# Side-chain changes in a minibinder against a GPW/gp25 family protein

The target is a GPW/gp25 family protein from Escherichia coli.

Target sequence: MTQQYSGFNAATGNWLTDLAHLRQSVADILTTPVGTRLMRRDYGSEIPELLDAPMSPVILRLKIISAACQALAQWEPRLTLKGIDVTMQAGRAALTISGYTRGHQTTTFTIIINPRGTA

Starting binder sequence: MNKDEFYKNIEEKKEKLEKKMKEYIKLLLKDLDKDKLDELSPEDKKEVAEIYWRIIKFFEKIKKN

Folding the sequences together gives this model.
Amino acid sequence: MTQQYSGFNAATGNWLTDLAHLRQSVADILTTPVGTRLMRRDYGSEIPELLDAPMSPVILRLKIISAACQALAQWEPRLTLKGIDVTMQAGRAALTISGYTRGHQTTTFTIIINPRGTA
Amino acid sequence: MNKDEFYKNIEEKKEKLEKKMKEYIKLLLKDLDKDKLDELSPEDKKEVAEIYWRIIKFFEKIKKN
């Protein structure tokens, strides 16, 4: 496994690693059902639970976007969202997240979230 | 709540939020335009209002921290 720099930062050489840690943090927050961490039960998002509940597609999409905004605002303050696109795939949610960091670096990446309780 | 009151209440709460919070409310409003709101059942309209109210209250709460 090899880390590669694809950009240049005159102040530090760490921006690619910082962005990778940000993406991993976002993925961990959105895929962790609230109530599953023993020492931080409010950590995570409601999205896995939402995917397990019957509701209309319009309401589900709005709840997913709202839950992502709330979870990331609470647990990942380094990222400011500019857009979320939600696509449903066989009961899973594919979230394409775009936004920027405090250093004005932009990023776009996709997170797959499974319903709570799936193996 | 009728559609005009729904949008007016949202806009008033939005004005009290910080810039980041305003941007996130915009993401939700972008996803649901006025014409789609009118096509929803009364139950779904109530759910939409609760979704927006909940996120506004959430941002007001964390803003005080």
């Amino acid at each position: 496994m090899t880390q590669q720099y694809s950009g240049f930062n005159a102040a530090t050489g760490n921006w690619l690693t910082d962005l990778a840690h940000l993406r991993q943090s976002v993925a961990d927050i959105l895929t962790t059902p609230v109530g599953t961490r023993l020492m931080r039960r409010d950590y995570g998002s409601e999205i896995p639970e939402l995917l397990d509940a019957p509701m209309s597609p319009v309401i589900l999409r709005l709840k997913i976007i709202s839950a992502a905004c709330q979870a990331l605002a609470q647990w990942e303050p380094r990222l400011t969202l500019k857009g979320i696109d939600v696509t449903m795939q066989a009961g899973r949610a594919a979230l394409t997240i775009s936004g920027y960091t405090r250093g004005h670096q932009t990023t776009t990446f996709t997170i797959i979230i499974n319903p709570r309780g799936t193996a | 709540m009728n559609k005009d009151e729904f949008y007016k209440n949202i806009e008033e709460k939005k004005e009290k939020l910080e810039k980041k919070m305003k941007e996130y409310i915009k993401l939700l409003l972008k996803d649901l335009d006025k014409d789609k709101l009118d096509e929803l059942s009364p139950e779904d309209k109530k759910e939409v209002a609760e979704i927006y109210w909940r996120i506004i209250k959430f941002f007001e709460k964390i803003k005080k921290n």

All structures and outcomes here are computed predictions, with no binding measurements behind them.

## Lysine 16 to valine and aspartate 44 to glutamine

Changing lysine 16 to valine and aspartate 44 to glutamine is predicted to be helpful. In binder helix 3, Gln44 keeps the aspartate's contact with target Ile59 and adds a hydrogen bond to target Ser56, plausibly through its longer reach. Position 16, in helix 1, makes no lasting contact in either form. Binder Ile62 also gains target Ala73, while binder Glu47 loses its salt bridge to target Lys63. Neither change can be credited alone, and both enter the baseline.

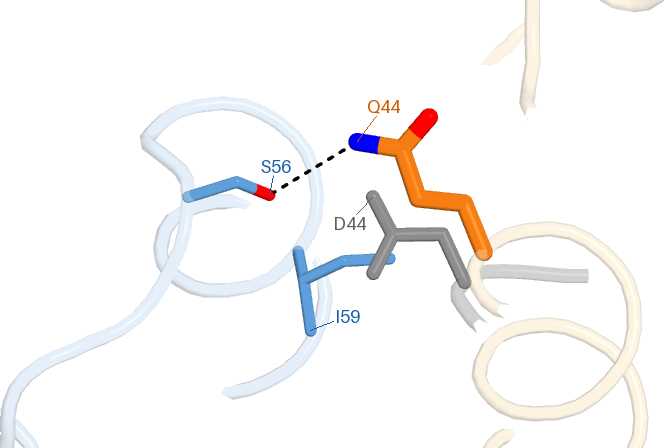
Aspartate 44 to glutamine, with the old side chain in gray, the new one in orange, and target Ser56 and Ile59 in blue. Throughout, dashed lines are the polar contacts of just the one model drawn; the discussion ignores those that don't recur across predictions.

## Leucine 40 to serine and isoleucine 62 to valine

The mutant with leucine 40 to serine and isoleucine 62 to valine is predicted to be very harmful. In the baseline, binder loop residue Leu40 grazes target Val58, and binder Ile62 rests on target Ala73. The mutant cannot be placed reliably, so lost hydrophobic contact is only a possible cause. The baseline stands.

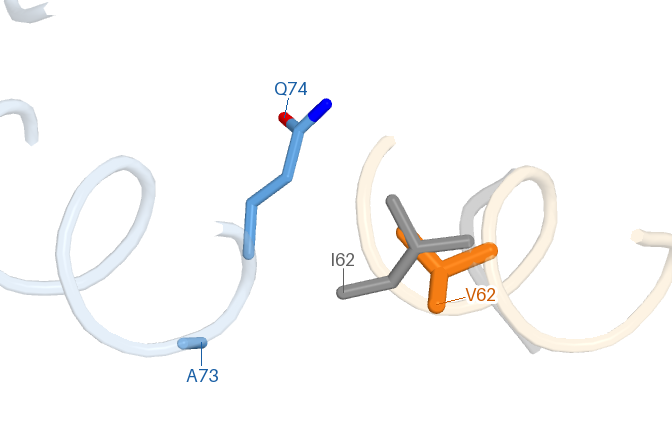
Isoleucine 62 to valine, beside target Ala73 and Gln74.

## Arginine 54 to lysine and phenylalanine 58 to methionine

A strongly harmful effect is predicted for arginine 54 to lysine with phenylalanine 58 to methionine, both in helix 3. Binder Lys54 preserves the salt bridge to target Glu46 and also touches target Gln70. Binder Met58 keeps target Gln70 but trades Gln74 for Ala73. Contacts are even gained elsewhere, so they do not explain the result, although the shape of the guanidinium group or aromatic ring may matter. Neither change is kept.

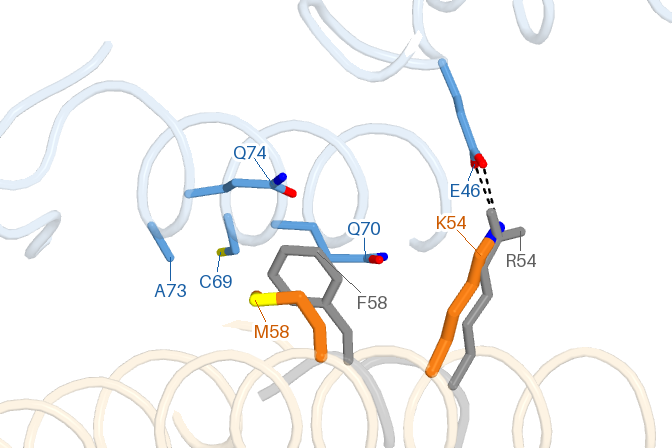
Arginine 54 to lysine and phenylalanine 58 to methionine, with target Glu46, Gln70, Ala73 and Gln74.

## Leucine 17 to tyrosine and leucine 32 to phenylalanine

Together, leucine 17 to tyrosine and leucine 32 to phenylalanine are predicted to be severely harmful. Binder Leu17, in helix 1, originally brushes target Ala73, and binder loop residue Leu32 lies against target Leu62. The larger rings may not fit, but the mutant has no dependable modelled position in which to check this. Both changes are dropped.

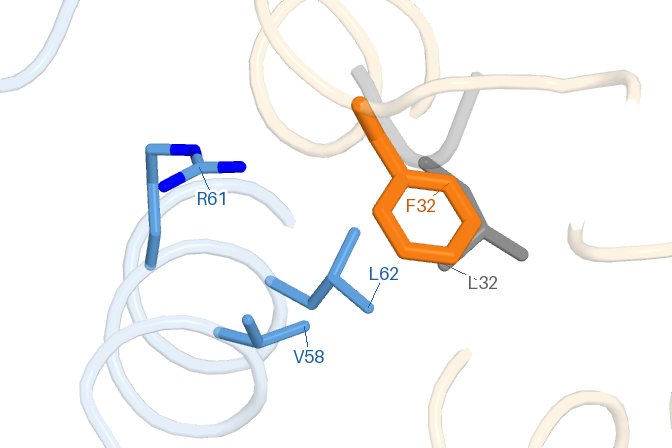
Leucine 32 to phenylalanine, overlaid on the baseline pose near target Val58, Arg61 and Leu62.

## Aspartate 31 to glutamate and leucine 32 to valine

Changing aspartate 31 to glutamate and leucine 32 to valine is predicted to be harmless, with no clear gain. At the end of binder helix 1, Glu31 reproduces the aspartate's salt bridge to target Arg61 and its packing against target Arg61, Leu62 and Ile65. Binder Val32 still meets target Leu62. This conserved chemistry probably explains the unchanged outcome, even though binder Leu27 loses target Leu81. The baseline is retained.

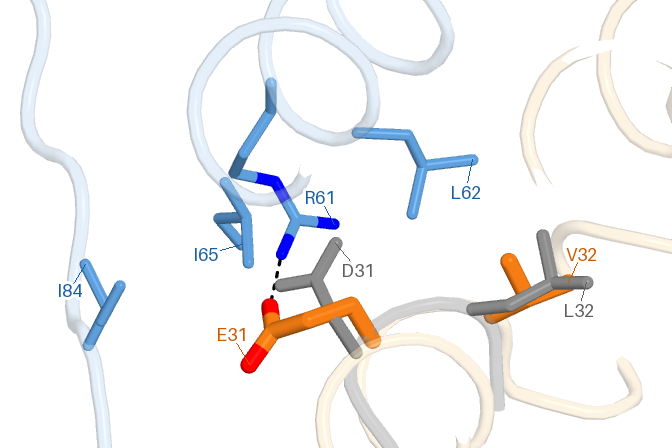
Aspartate 31 to glutamate and leucine 32 to valine, near target Arg61, Leu62 and Ile65.

## Leucine 40 to tryptophan and phenylalanine 58 to threonine

Pairing leucine 40 to tryptophan with phenylalanine 58 to threonine is predicted to be very harmful. Binder Trp40 engages target Val58 more fully than leucine does, but the small Thr58 holds only target Gln70 and loses Gln74. In binder helix 1, Lys20 loses its hydrogen bonds to the target backbone at Pro77 and Leu79, and Leu27 leaves target Leu81. These distant losses suggest that the binder shifts, and the mutant is set aside.

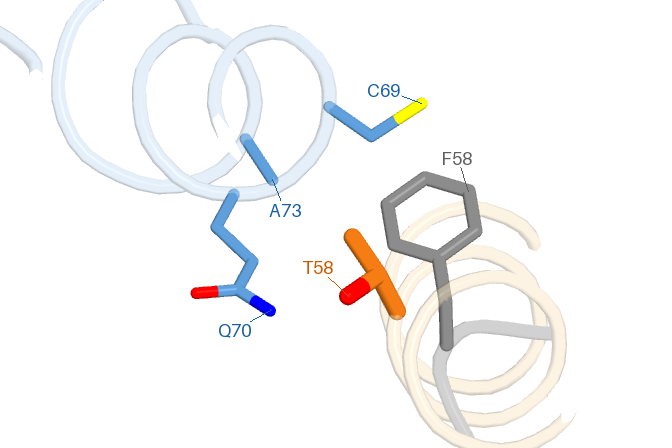
Phenylalanine 58 to threonine near target Cys69, Gln70 and Ala73, with the old binder overlaid on the new pose.

## Tyrosine 24 to asparagine and leucine 28 to isoleucine

In helix 1, tyrosine 24 to asparagine with leucine 28 to isoleucine is predicted to be highly harmful. Binder Tyr24 normally lies against target Cys69 and Leu81 and hydrogen bonds to the Leu81 backbone, while binder Leu28 covers target Ile65 and Ser66. Asparagine is probably too short to do both of tyrosine's jobs, though no trustworthy complex emerges to show it. The baseline does not change.

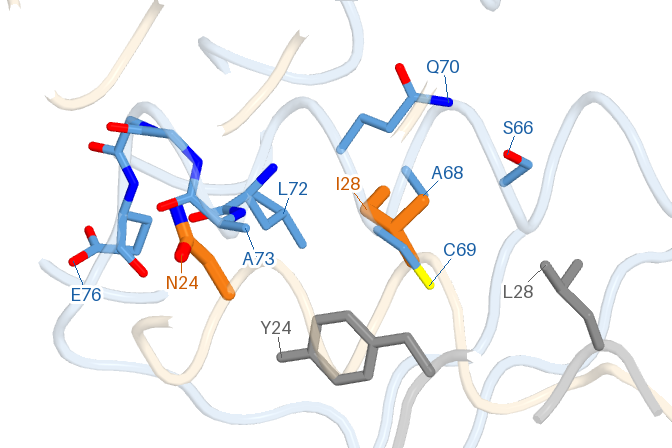
Tyrosine 24 to asparagine and leucine 28 to isoleucine, overlaid on the baseline pose with target residues including Ser66, Cys69 and Ala73.

## Aspartate 31 to serine and leucine 32 to valine

Aspartate 31 to serine, combined with leucine 32 to valine, is predicted to be helpful. Binder Ser31 gives up the aspartate's packing and salt bridge, and instead hydrogen bonds through its backbone to target Arg61. Binder Val32 reaches target Val58 as well as Leu62. Nearby, binder Leu28 and Val48 gain target Leu62, and binder Leu40 settles against target Val58.

Val32 brings no gain alongside Glu31, so serine makes the difference between these two mutants, although it may need the valine. Its small size plausibly lets the surrounding hydrophobic residues approach the target. Both changes join the baseline.

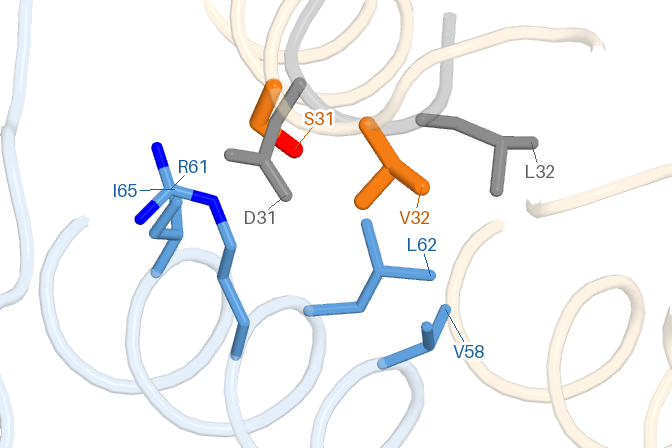
Aspartate 31 to serine and leucine 32 to valine, with target Val58, Arg61, Leu62 and Ile65.

## Tyrosine 24 to serine and phenylalanine 59 to tryptophan

The prediction for tyrosine 24 to serine with phenylalanine 59 to tryptophan is strongly harmful. Binder Ser24 still touches target Cys69 but loses both the packing and the backbone hydrogen bond at target Leu81. In binder helix 3, Trp59 meets target Ala73 as phenylalanine does. Binder Val32 and Phe58 also lose target Val58 and Gln74, respectively. The missing tyrosine is a likely cause, but tryptophan's bulk may contribute. Neither change is adopted.

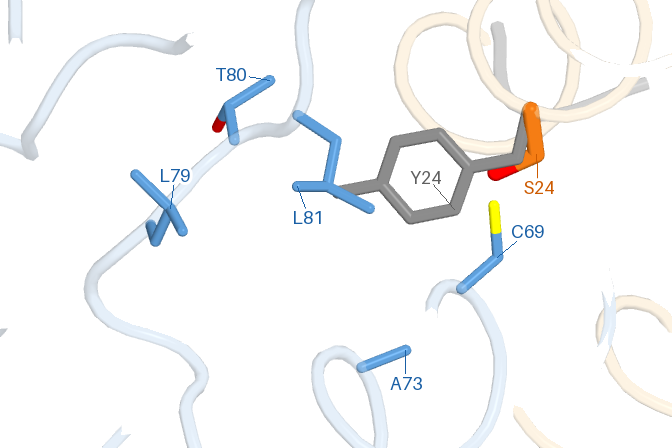
Tyrosine 24 to serine, with target Cys69, Ala73, Leu79, Thr80 and Leu81.

## Isoleucine 51 to tyrosine and isoleucine 55 to threonine

Changing isoleucine 51 to tyrosine and isoleucine 55 to threonine in helix 3 is predicted to be very harmful. Binder Tyr51 keeps target Leu62 and Lys63 and adds Ser66. Binder Thr55 exchanges packing against target Gln70 for a hydrogen bond to target Ser66. Further contacts appear elsewhere, so contacts alone do not account for the outcome. Burying polar groups may cost more than the new interactions return. The baseline keeps both isoleucines.

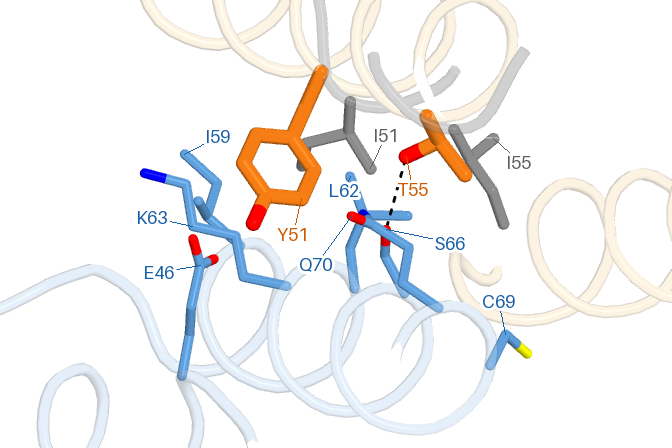
Isoleucine 51 to tyrosine and isoleucine 55 to threonine, near target Leu62, Lys63, Ser66 and Gln70.

## Leucine 28 to isoleucine and tyrosine 52 to methionine

Leucine 28 to isoleucine with tyrosine 52 to methionine is predicted to be harmless, leaving the design about level. Binder Ile28 keeps target Ser66 but moves from target Leu62 and Ile65 to Cys69. In binder helix 3, Tyr52 only skims target Leu62 and Met52 has no persistent contact, so little seems at stake there. The mutant is not carried forward.

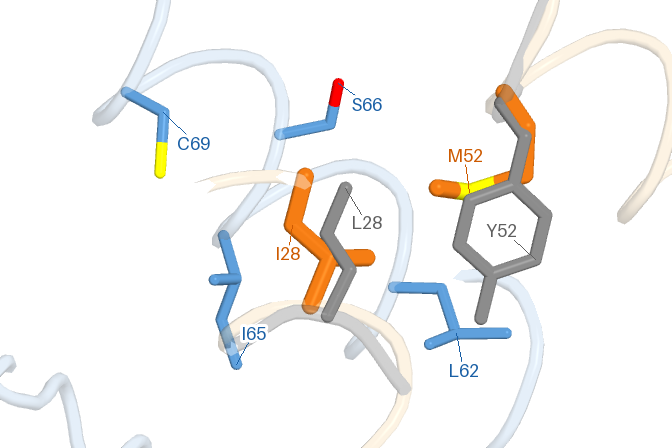
Leucine 28 to isoleucine and tyrosine 52 to methionine, with target Leu62, Ile65, Ser66 and Cys69.

## Tyrosine 24 to methionine and glutamine 44 to tryptophan

A severely harmful outcome is predicted for tyrosine 24 to methionine with glutamine 44 to tryptophan. In the current baseline, binder Gln44 makes only glancing contact with target Ser56 and Ile59. Methionine is hydrophobic but lacks the ring and hydroxyl that tyrosine presents to target Cys69 and Leu81. That loss may be responsible, but the mutant's placement is too uncertain to tell, and tryptophan cannot be excluded. Both changes are discarded.

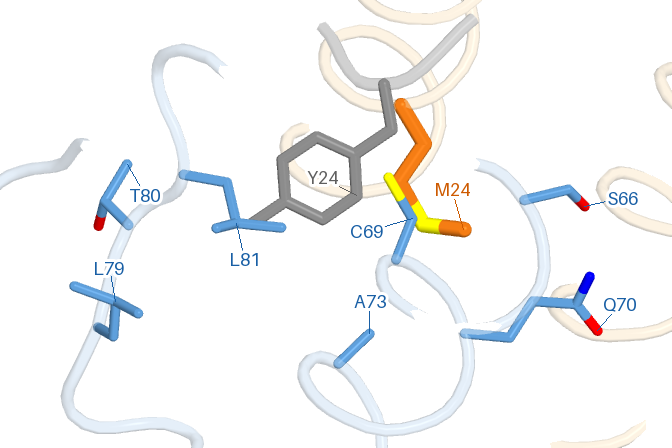
Tyrosine 24 to methionine, among target residues including Cys69, Ala73 and Leu81.

## Tyrosine 52 to methionine and isoleucine 62 to leucine

Combining tyrosine 52 to methionine with isoleucine 62 to leucine is predicted to be harmless but no improvement. Binder Met52 again has no stable partner, and binder Leu62 keeps the isoleucine's contacts with target Ala73 and Gln74. A hydrophobic residue of similar size appears sufficient there. Binder Val32 loses target Val58 without evident cost, and the baseline remains in place.

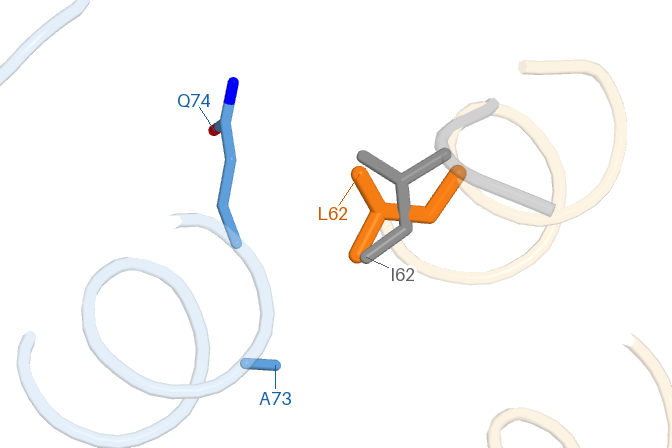
Isoleucine 62 to leucine, beside target Ala73 and Gln74.

## Valine 32 to leucine and isoleucine 62 to serine

The mutant carrying valine 32 to leucine and isoleucine 62 to serine is predicted to be harmful. Binder Ser62 no longer holds target Ala73 or Gln74. Binder Leu32 keeps target Leu62 but loses Val58, and binder Leu28 loses target Leu62. Reduced hydrophobic packing at both sites seems to outweigh the gains, which include a salt bridge from binder Glu23 to target Lys82. Neither change is retained.

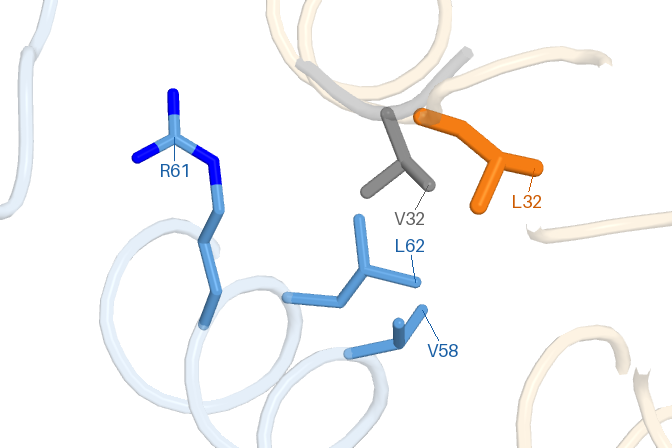
Valine 32 to leucine, near target Val58, Arg61 and Leu62.

## Leucine 28 to isoleucine and isoleucine 51 to threonine

Changing leucine 28 to isoleucine and isoleucine 51 to threonine is predicted to be harmful. Binder Ile28 again trades target Leu62 and Ile65 for Cys69, while binder Thr51 keeps target Leu62 but loses Lys63. Because Ile28 is tolerated alongside Met52, the smaller, more polar threonine is a plausible cause, though it is not tested alone. The baseline holds despite the mutant's added contacts elsewhere.

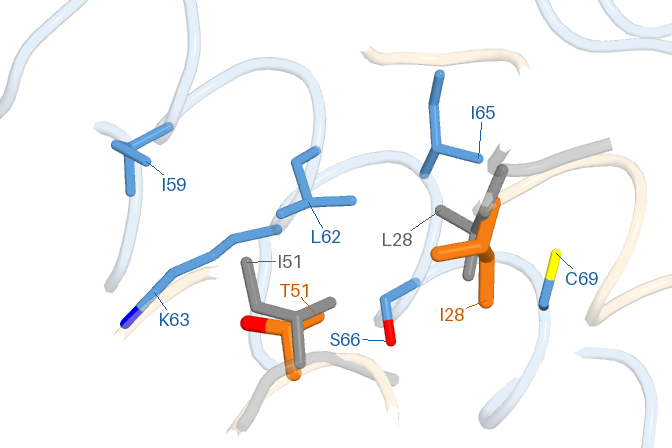
Leucine 28 to isoleucine and isoleucine 51 to threonine, near target Leu62, Lys63, Ile65, Ser66 and Cys69.

## Lysine 14 to alanine and leucine 28 to isoleucine

Lysine 14 to alanine with leucine 28 to isoleucine is predicted to be very harmful. Binder position 14, in helix 1, has no regular target contact before or after. Binder Ile28 shifts toward target Cys69 as before, and binder Arg54 loses its salt bridge to target Glu46. That loss may contribute, but contacts at the changed positions do not explain so large an effect. Both changes are left out.

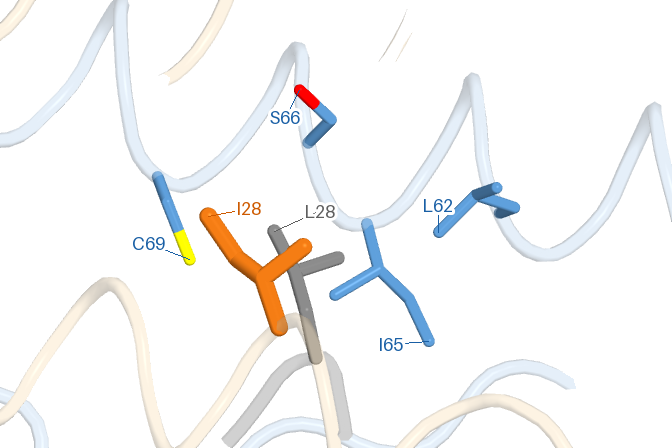
Leucine 28 to isoleucine, with target Leu62, Ile65, Ser66 and Cys69.

## The resulting design

The best design carries lysine 16 to valine, aspartate 31 to serine, leucine 32 to valine and aspartate 44 to glutamine. It is predicted to be far better than the starting binder, and its interface is modelled with confidence.

Final binder sequence: MNKDEFYKNIEEKKEVLEKKMKEYIKLLLKSVDKDKLDELSPEQKKEVAEIYWRIIKFFEKIKKN

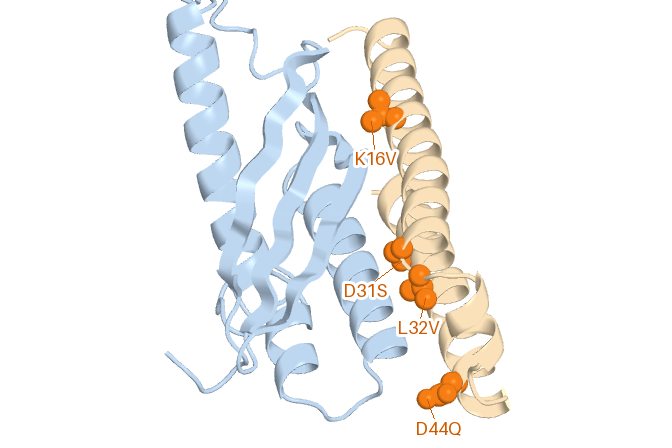
The whole final complex, with the target in pale blue, the binder in pale orange and the side chains that differ from the start as orange spheres.

## What the predictions favor

Because the changes come in pairs, preferences at single positions are inferences. In binder helix 1, the predictions favor Tyr24, which combines packing against target Cys69 and Leu81 with a hydrogen bond to the target backbone. Every mutant replacing it fares far worse. Binder Lys20 adds hydrogen bonds to the target backbone at Pro77 and Leu79. Leucine is the safer choice at binder position 28, where it covers target Leu62, Ile65 and Ser66.

Around target Val58 and Leu62, the predictions favor compact residues, Ser31 and Val32, supported by binder Leu40 and Val48. Close hydrophobic packing here appears more valuable than a salt bridge to target Arg61.

In binder helix 3, they favor Arg54 opposite target Glu46, and a hydrophobic face of Ile51, Ile55, Phe58 and Phe59 along the target helix from Leu62 to Gln74. Isoleucine or leucine at binder position 62 completes that face. The changes to avoid are losing Tyr24, making this face smaller or more polar and, less certainly, adding aromatic bulk around the interface. Extra contacts alone do not reliably mean better predicted binding.